Target, a DUF493 domain-containing protein: MSERLPSVPKLQFPIICHYRIIAVNRNEISVDIESVLKKFEVKTKLQDGNKSNKSNYLSFGVDINVKSKEEMCKVNSDLLNVEGVKMVL

Starting nanobody, numbered sequentially along its chain: QVQLAESGGGLVQAGGSLRLSCAASGRTDSILSMGWFRQAPGKERDFVAGIRVSSDDTYYADSVKGRFTITRDNYKNTLYLQMDSLKPEDTAVYYCKGLVLRSDGSGTENVWGQGTLVTVSS

Modelled complex:
Amino acid sequence: MSERLPSVPKLQFPIICHYRIIAVNRNEISVDIESVLKKFEVKTKLQDGNKSNKSNYLSFGVDINVKSKEEMCKVNSDLLNVEGVKMVL
Amino acid sequence: QVQLAESGGGLVQAGGSLRLSCAASGRTDSILSMGWFRQAPGKERDFVAGIRVSSDDTYYADSVKGRFTITRDNYKNTLYLQMDSLKPEDTAVYYCKGLVLRSDGSGTENVWGQGTLVTVSS
């Protein structure tokens, strides 16, 4: 029986991460997402991938320079806590 | 820890089909969502499709709606991307990504696969 944990690829921080945020199409959704993003080093403006006002869901993209594994987790959890955000990926 | 491994890429003519697989291993019951991204040469890594594990709700980039289908096999811990009606614009390295609960309860983390190349010739 091996006492070693399986080898996993190590992330080298800092790393630019592209985040996809799927959220309901509601008033101020992008403002609320941007408010969360102010805590992090954003490398691109929050980009709306769907500009139709008939869509029930919006898709946003953003690049963040993530400095640590802890920050990576914080980005994900803070975005998921925004009312109307359905998935962060 | 969670590890993701993609397979199924290759060369296909326009109009053809491919099915990508992403095998998840390790603490797979901690995976909250999974999805596919792609990166064409000289371009940023773009969202393709995603699935929320708890509800099986799926989401697609507009450029692939109606042509691509994301599915997940819970028994095998494998994510699939069925790609139909392929176009040269779909040429990219395709990456599997997972959003995973940390074991210490401190939040979530991203996990990426190594990528699989899809080339669509005209």
């Amino acid at each position: 029986m091996s006492e070693r944990l399986p080898s996993v690829p190590k992330l080298q921080f800092p790393i630019i991460c592209h985040y996809r945020i799927i959220a309901v199409n509601r008033n101020e959704i992008s403002v609320d997402i941007e408010s969360v993003l102010k805590k992090f080093e954003v490398k691109t403006k929050l980009q709306d991938g769907n500009k139709s006002n008939k869509s029930n869901y919006l898709s946003f993209g953003v690049d963040i320079n993530v400095k640590s594994k802890e920050e990576m987790c914080k980005v994900n959890s803070d975005l998921l806590n925004v009312e109307g955000v359905k998935m962060v990926l | 820890q969670v590890q993701l491994a993609e397979s199924g890429g290759g060369l296909v003519q326009a109009g053809g089909s491919l099915r990508l697989s992403c095998a998840a291993s390790g603490r797979t019951d901690s995976i909250l969502s999974m999805g596919w991204f792609r990166q064409a040469p000289g371009k940023e890594r773009d969202f393709v499709a995603g699935i929320r594990v708890s509800s099986d709700d799926t989401y697609y980039a507009d450029s692939v709606k109606g042509r691509f289908t994301i599915t997940r096999d819970n028994y095998k811990n494998t994510l699939y991307l069925q790609m139909d009606s392929l176009k040269p614009e779909d040429t990219a390295v395709y990456y599997c990504k997972g959003l995973v609960l940390r074991s210490d309860g401190s939040g979530t983390e991203n996990v990426w696969g190594q990528g699989t190349l899809v080339t669509v010739s005209s």

All structures and binding outcomes here were computed, and none was measured experimentally.

## Design 1: N110H

N110H, in the binder's CDR3, was predicted to diminish binding. The asparagine had hydrogen-bonded to target Y19 and N76 and rested against M72. With histidine the complex could not be placed reliably, perhaps because the ring could not reproduce the amide's bonding geometry.

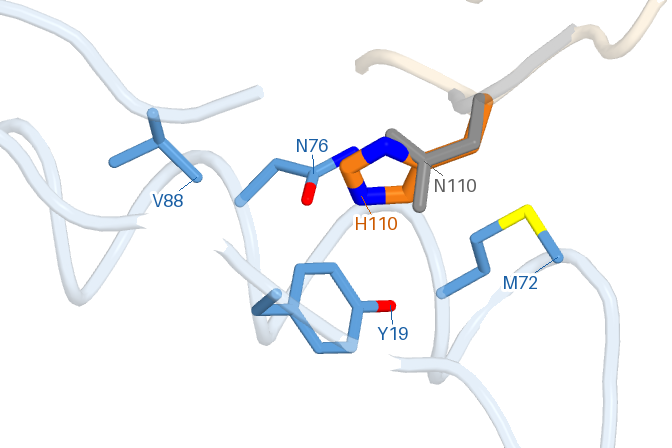
N110H is overlaid on the earlier pose near target Y19, M72 and N76, with the old side chain gray, the new one orange and target residues blue. Each close-up shows one of several predicted models, with close polar atoms joined by dashes; a bond that most other predictions lack is treated as absent in the text.

## Design 2: R52H

R52H, in CDR2, was inferior by the score. Arginine had donated a hydrogen bond to the backbone of target K86. The shorter histidine may not have reached that far, though its pose was too uncertain to tell.

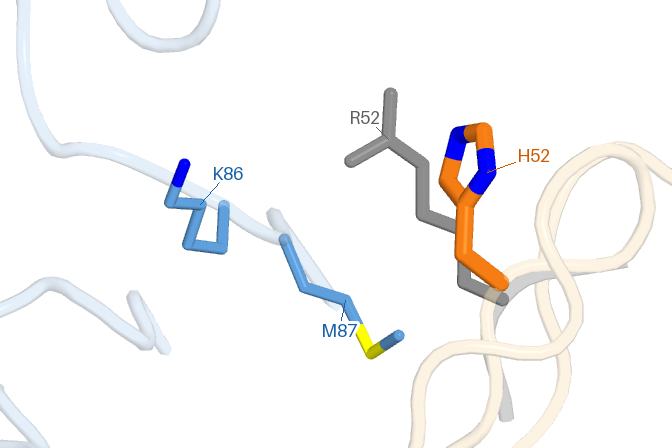
R52H is shown beside target K86 and M87.

## Design 3: Y59N+R102L+G107L

The predicted effect of Y59N+R102L+G107L was negative. In CDR2, Y59 had covered target I22 and M87; in CDR3, R102 had touched target C73, while G107 had no stable partner. Losing the aromatic ring was a plausible cost, but no dependable pose emerged and the substitutions' effects could not be separated.

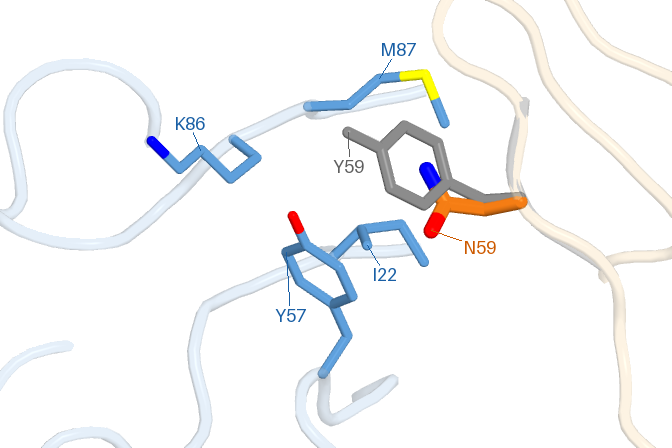
Y59N is overlaid on the earlier pose near target I22 and M87.

## Design 4: L99K

L99K, in CDR3, was predicted to diminish binding sharply. Leucine had lain against N76 and L80 on a target helix. The variant had no reliable pose, but burying a charge at this partly hydrophobic site was probably costly.

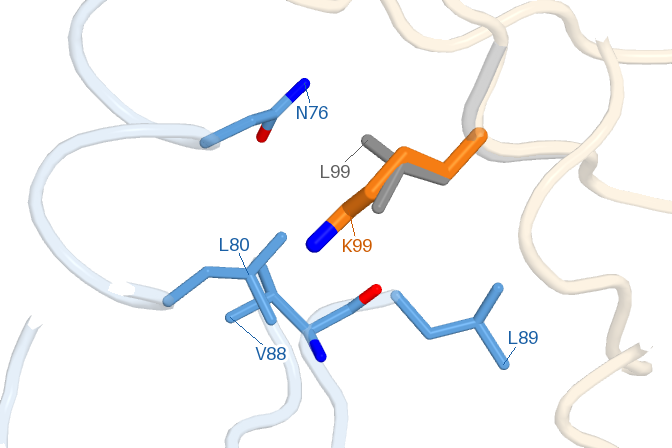
L99K is overlaid on the earlier pose near target N76 and L80.

## Design 5: K97I+R102L+E109A

K97I+R102L+E109A, all in CDR3, proved inferior by the score. Binder K97 had contacted target L89 and hydrogen-bonded to its backbone, while binder E109 had formed a salt bridge with target K69. Losing these may have outweighed relieving the repulsion between binder R102 and that lysine, but the pose was uncertain and no single substitution could be blamed.

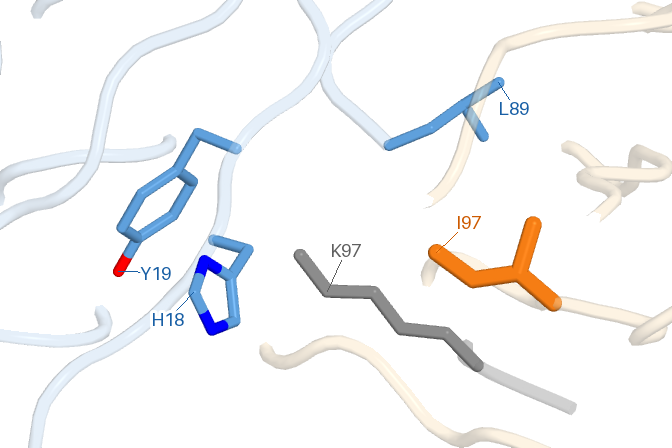
K97I is shown with target H18, Y19 and L89.

## Design 6: N110D

N110D had a negative predicted effect, leaving the starting nanobody as the running best. Aspartate kept asparagine's shape but exchanged its hydrogen-bond donor for a charge, which may have suited target Y19, M72 and N76 poorly. No trustworthy pose was available to confirm this.

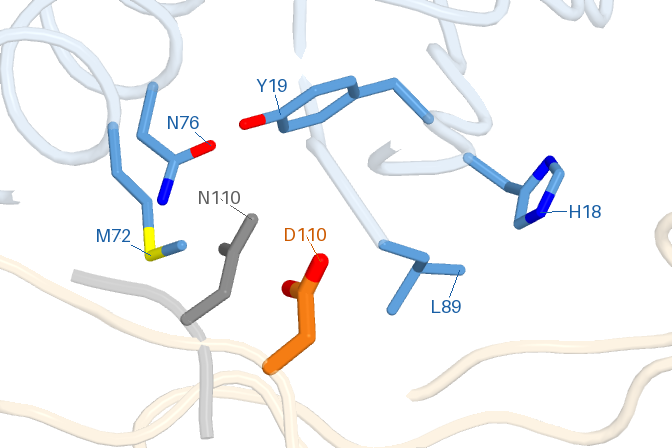
N110D is shown among target Y19, M72 and N76.

## Design 7: S33N+R52K+T108A

S33N+R52K+T108A was predicted to boost binding and became the running best. N33 in CDR1 preserved the contact with target M87 and the hydrogen bond to the V88 backbone, and binder K52 still bonded to the backbone of target K86. In CDR3, T108 had only grazed the target helix, whereas A108 hydrogen-bonded through its backbone to target N76. Binder K97 also gained a bond to the backbone of target H18. The loop may have settled closer, though no substitution could be credited alone.

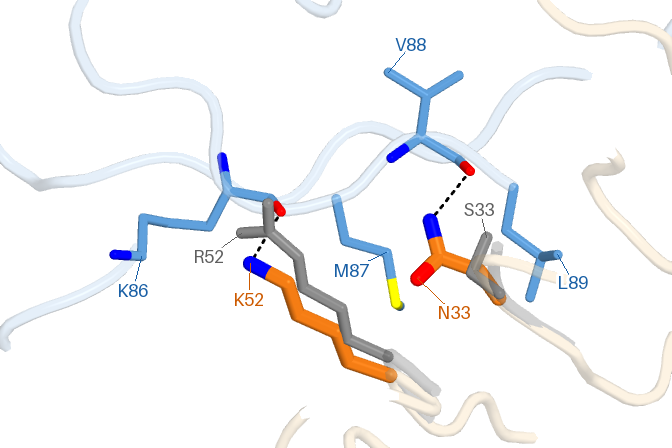
S33N and R52K are shown along target K86, M87 and V88.

## Design 8: G107E

G107E left predicted binding about the same and was not kept. Unlike glycine, glutamate held a steady contact with target C73, but binder R102 lost its own contact there, suggesting an even trade.

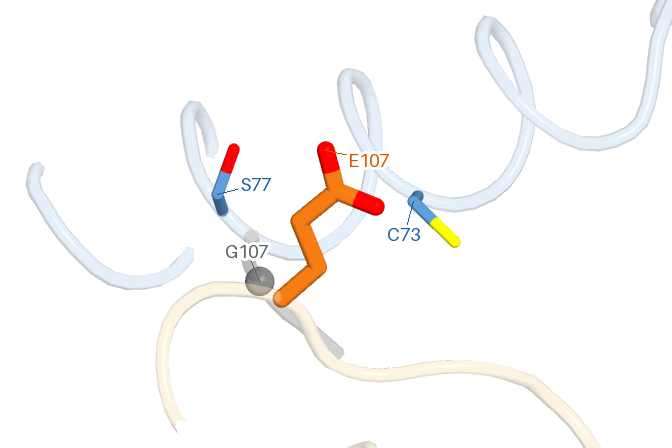
G107E is shown near target C73 and S77.

## Design 9: G50R

G50R, in CDR2, was far inferior by the score. Glycine had sat just within reach of target M87 and L89, probably leaving too little room for a long, charged side chain. The variant could not be positioned with confidence.

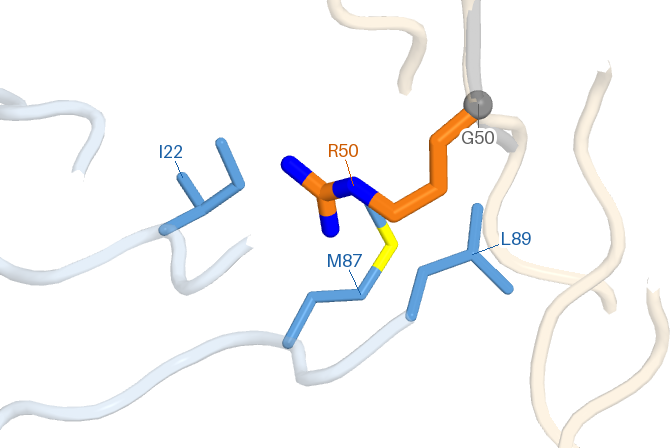
G50R is overlaid on the earlier pose near target I22, M87 and L89.

## Design 10: L32E

L32E, in CDR1, had a positive predicted effect and joined the running best. Neither side chain made lasting contact with the target, so direct contacts did not explain the gain. Elsewhere, binder D46 formed a salt bridge with target R20, and the charge of binder R102 no longer sat close to target K69, so the benefit may have been indirect.

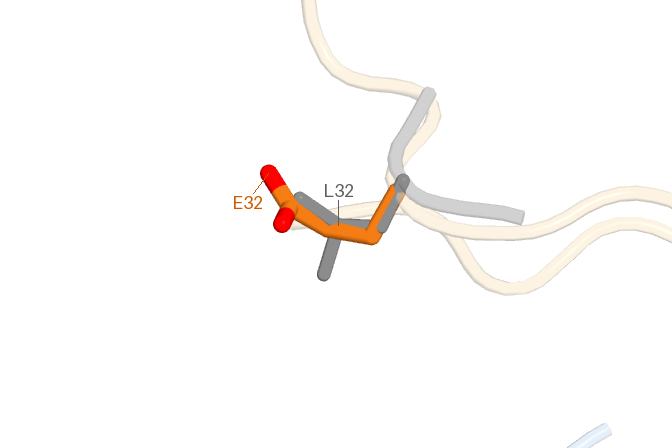
L32E is shown with no target residue near enough to draw.

## Design 11: K52R+L99N+N110H

K52R+L99N+N110H was predicted to diminish binding greatly, and its pose was unreliable. Binder position 52 merely regained its original arginine. Likelier causes were N110H, already unfavorable alone, and the loss of the leucine that had leaned on target N76, L80 and V88.

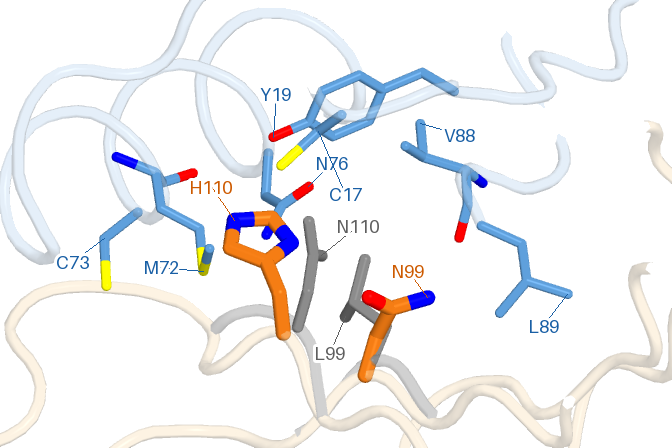
L99N and N110H are overlaid on the earlier pose near target Y19, N76 and V88.

## Design 12: N110F

N110F was superior by the score and was carried into the running best. Phenylalanine gave up the hydrogen bonds to target Y19 and N76 and nestled among Y19, M72, N76 and L89. Framework W112 also reached target C17, although binder L99 lost target V88. Filling this largely hydrophobic pocket appeared to be worth more than the amide's bonds.

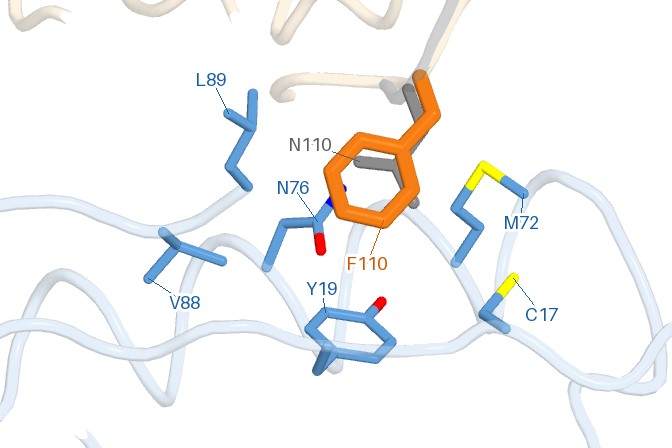
N110F is shown among target Y19, M72, N76 and L89.

## Design 13: N33F+R102E+G107L

The predicted effect of N33F+R102E+G107L was strongly negative. Binder F33 spread over target L80, K86 and M87, but the hydrogen bonds from binder positions 33 and 52 to the target backbone disappeared. Binder E102 let go of target K69 and C73, which binder L107 took over. The bulky F33 may have disturbed the fit along the target strand, though it was not tested alone.

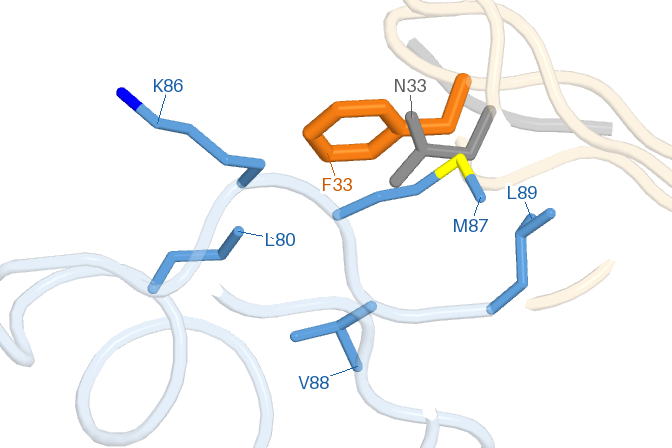
N33F is shown beside target L80, K86, M87 and V88.

## Design 14: Y59G

Y59G was predicted to diminish binding. Without the ring against target I22 and M87, glycine only brushed M87 and the binder shifted. Binder D57 gained a hydrogen bond to target Y57, but binder K97 lost its bond to target H18. The tyrosine therefore seemed to help anchor the pose.

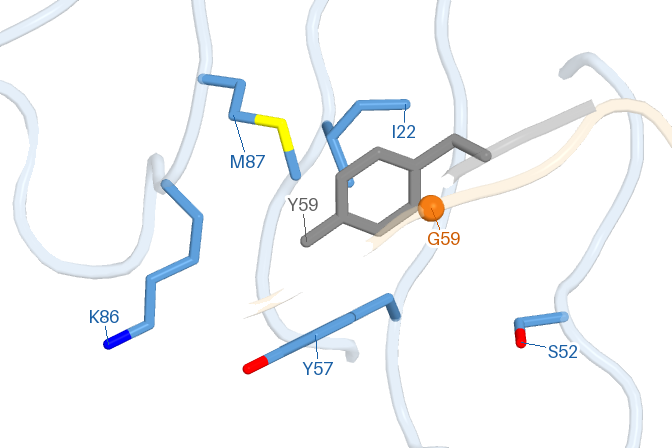
Y59G is shown with target I22, Y57 and M87.

## Design 15: N33S

The reversion N33S was about level by the score, so N33 stayed. Serine touched target M87 and L89 but here lacked the hydrogen bond to the V88 backbone. That bond appeared dispensable when the side chain remained small.

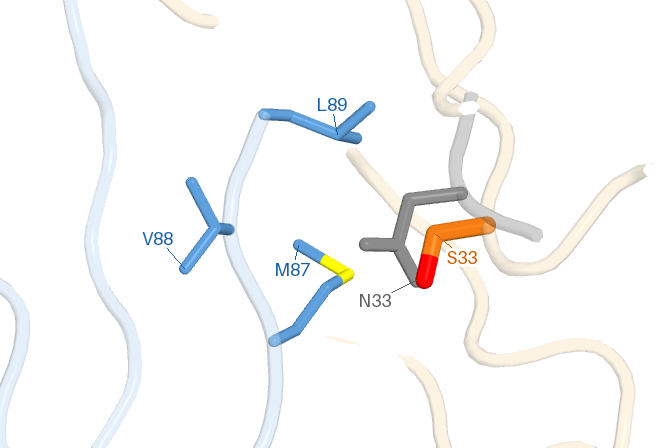
N33S is shown along target M87, V88 and L89.

## Design 16: F110H

F110H came out far inferior by the score. Histidine still met target Y19 and M72 and hydrogen-bonded to N76, but no longer lay against L89. Framework contacts with target C17 and H18 were also lost. The smaller, polar ring seemed to fill the pocket poorly despite its hydrogen bond.

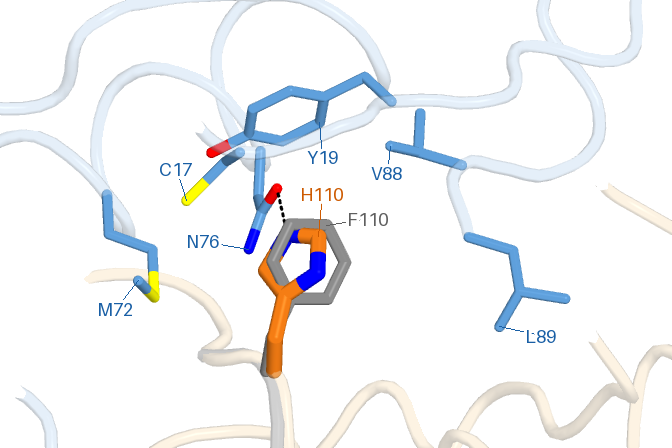
F110H is shown among target Y19, M72, N76 and L89.

## Design 17: R102Q

R102Q had an essentially neutral predicted effect and was not adopted. Glutamine only skimmed target K69 and C73, where arginine had rested, while binder F47 and L99 picked up target M87 and L80, respectively. The arginine's contacts seemed minor or easily offset.

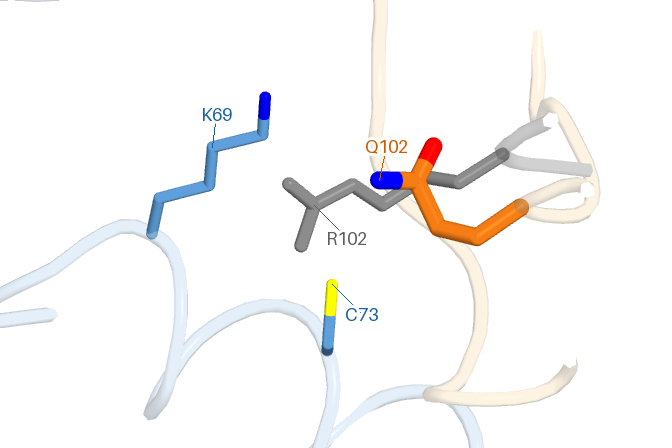
R102Q is shown beside target K69 and C73.

## Design 18: E109W

With E109W, predicted binding hardly changed, and the running best stood. Tryptophan replaced the salt bridge to target K69 with packing across K69, M72 and C73, while binder R102 lost its contacts there. The gains and losses apparently balanced.

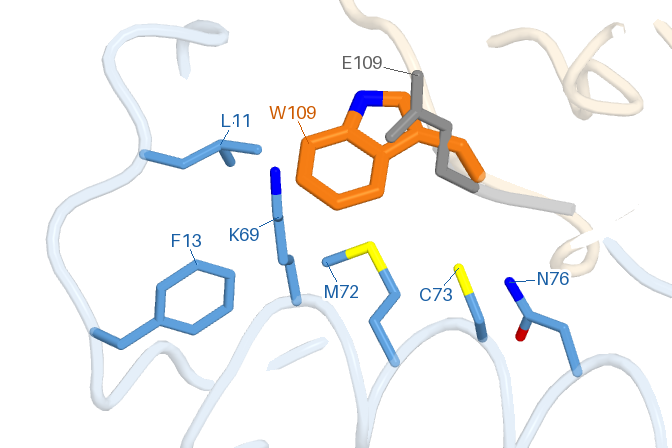
E109W is shown near target K69, M72 and C73.

## Design 19: F110W

F110W was predicted to diminish binding substantially. Like phenylalanine, tryptophan contacted target Y19, M72, N76 and L89. However, binder N33 lost its hydrogen bond to target V88, and framework R45 and D62 parted from target H18 and N50. The larger ring may have overfilled the pocket and loosened the interface elsewhere.

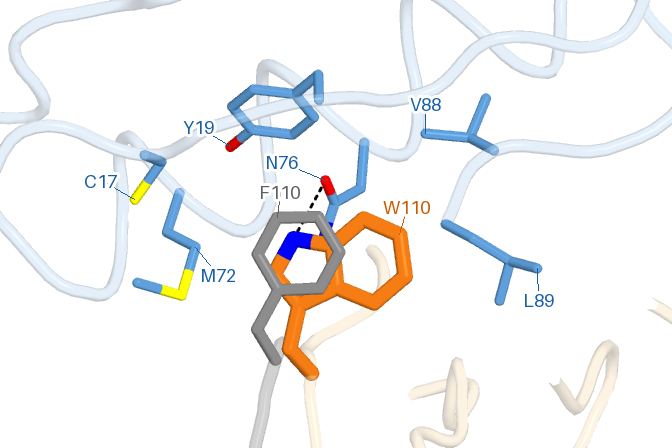
F110W is shown among target Y19, M72, N76 and L89.

## What the predictions favored

Design 12 was the best overall, carrying L32E+S33N+R52K+T108A+N110F. It was far superior to the start by the score, and its interface was modelled with confidence.

Final sequence: QVQLAESGGGLVQAGGSLRLSCAASGRTDSIENMGWFRQAPGKERDFVAGIKVSSDDTYYADSVKGRFTITRDNYKNTLYLQMDSLKPEDTAVYYCKGLVLRSDGSGAEFVWGQGTLVTVSS

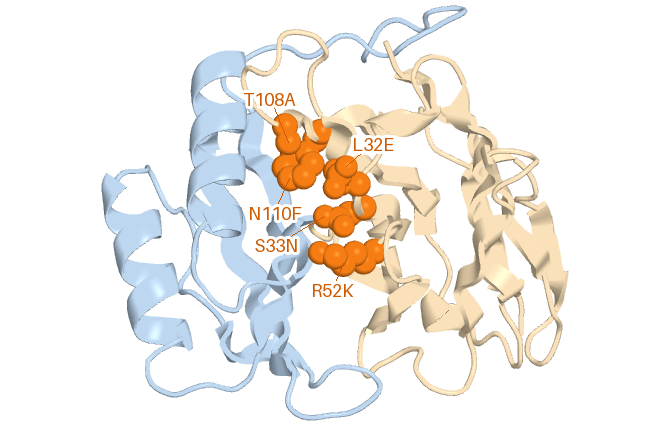
The final complex is shown with the target pale blue, the binder pale orange and the substituted side chains as orange spheres.

The predictions favored phenylalanine at binder position 110, in the pocket formed by target Y19, M72, N76 and L89. They also favored hydrophobic cover from binder Y59 over target I22 and M87, and from binder L99 against the target helix. Hydrogen bonds to the target's strand backbones came from a small polar residue at binder position 33, a long basic one at 52 and lysine at 97, although K97 was changed only in combination. Binder A108 added a backbone bond to target N76, and E32 was preferred to leucine despite making no steady contact. Binder positions 102, 107 and 109 each tolerated a single substitution without gain.

The predictions argued against histidine, aspartate or tryptophan at binder position 110, lysine at 99, histidine at 52, arginine in place of G50, removal of the Y59 ring and, less certainly, a bulky aromatic at 33.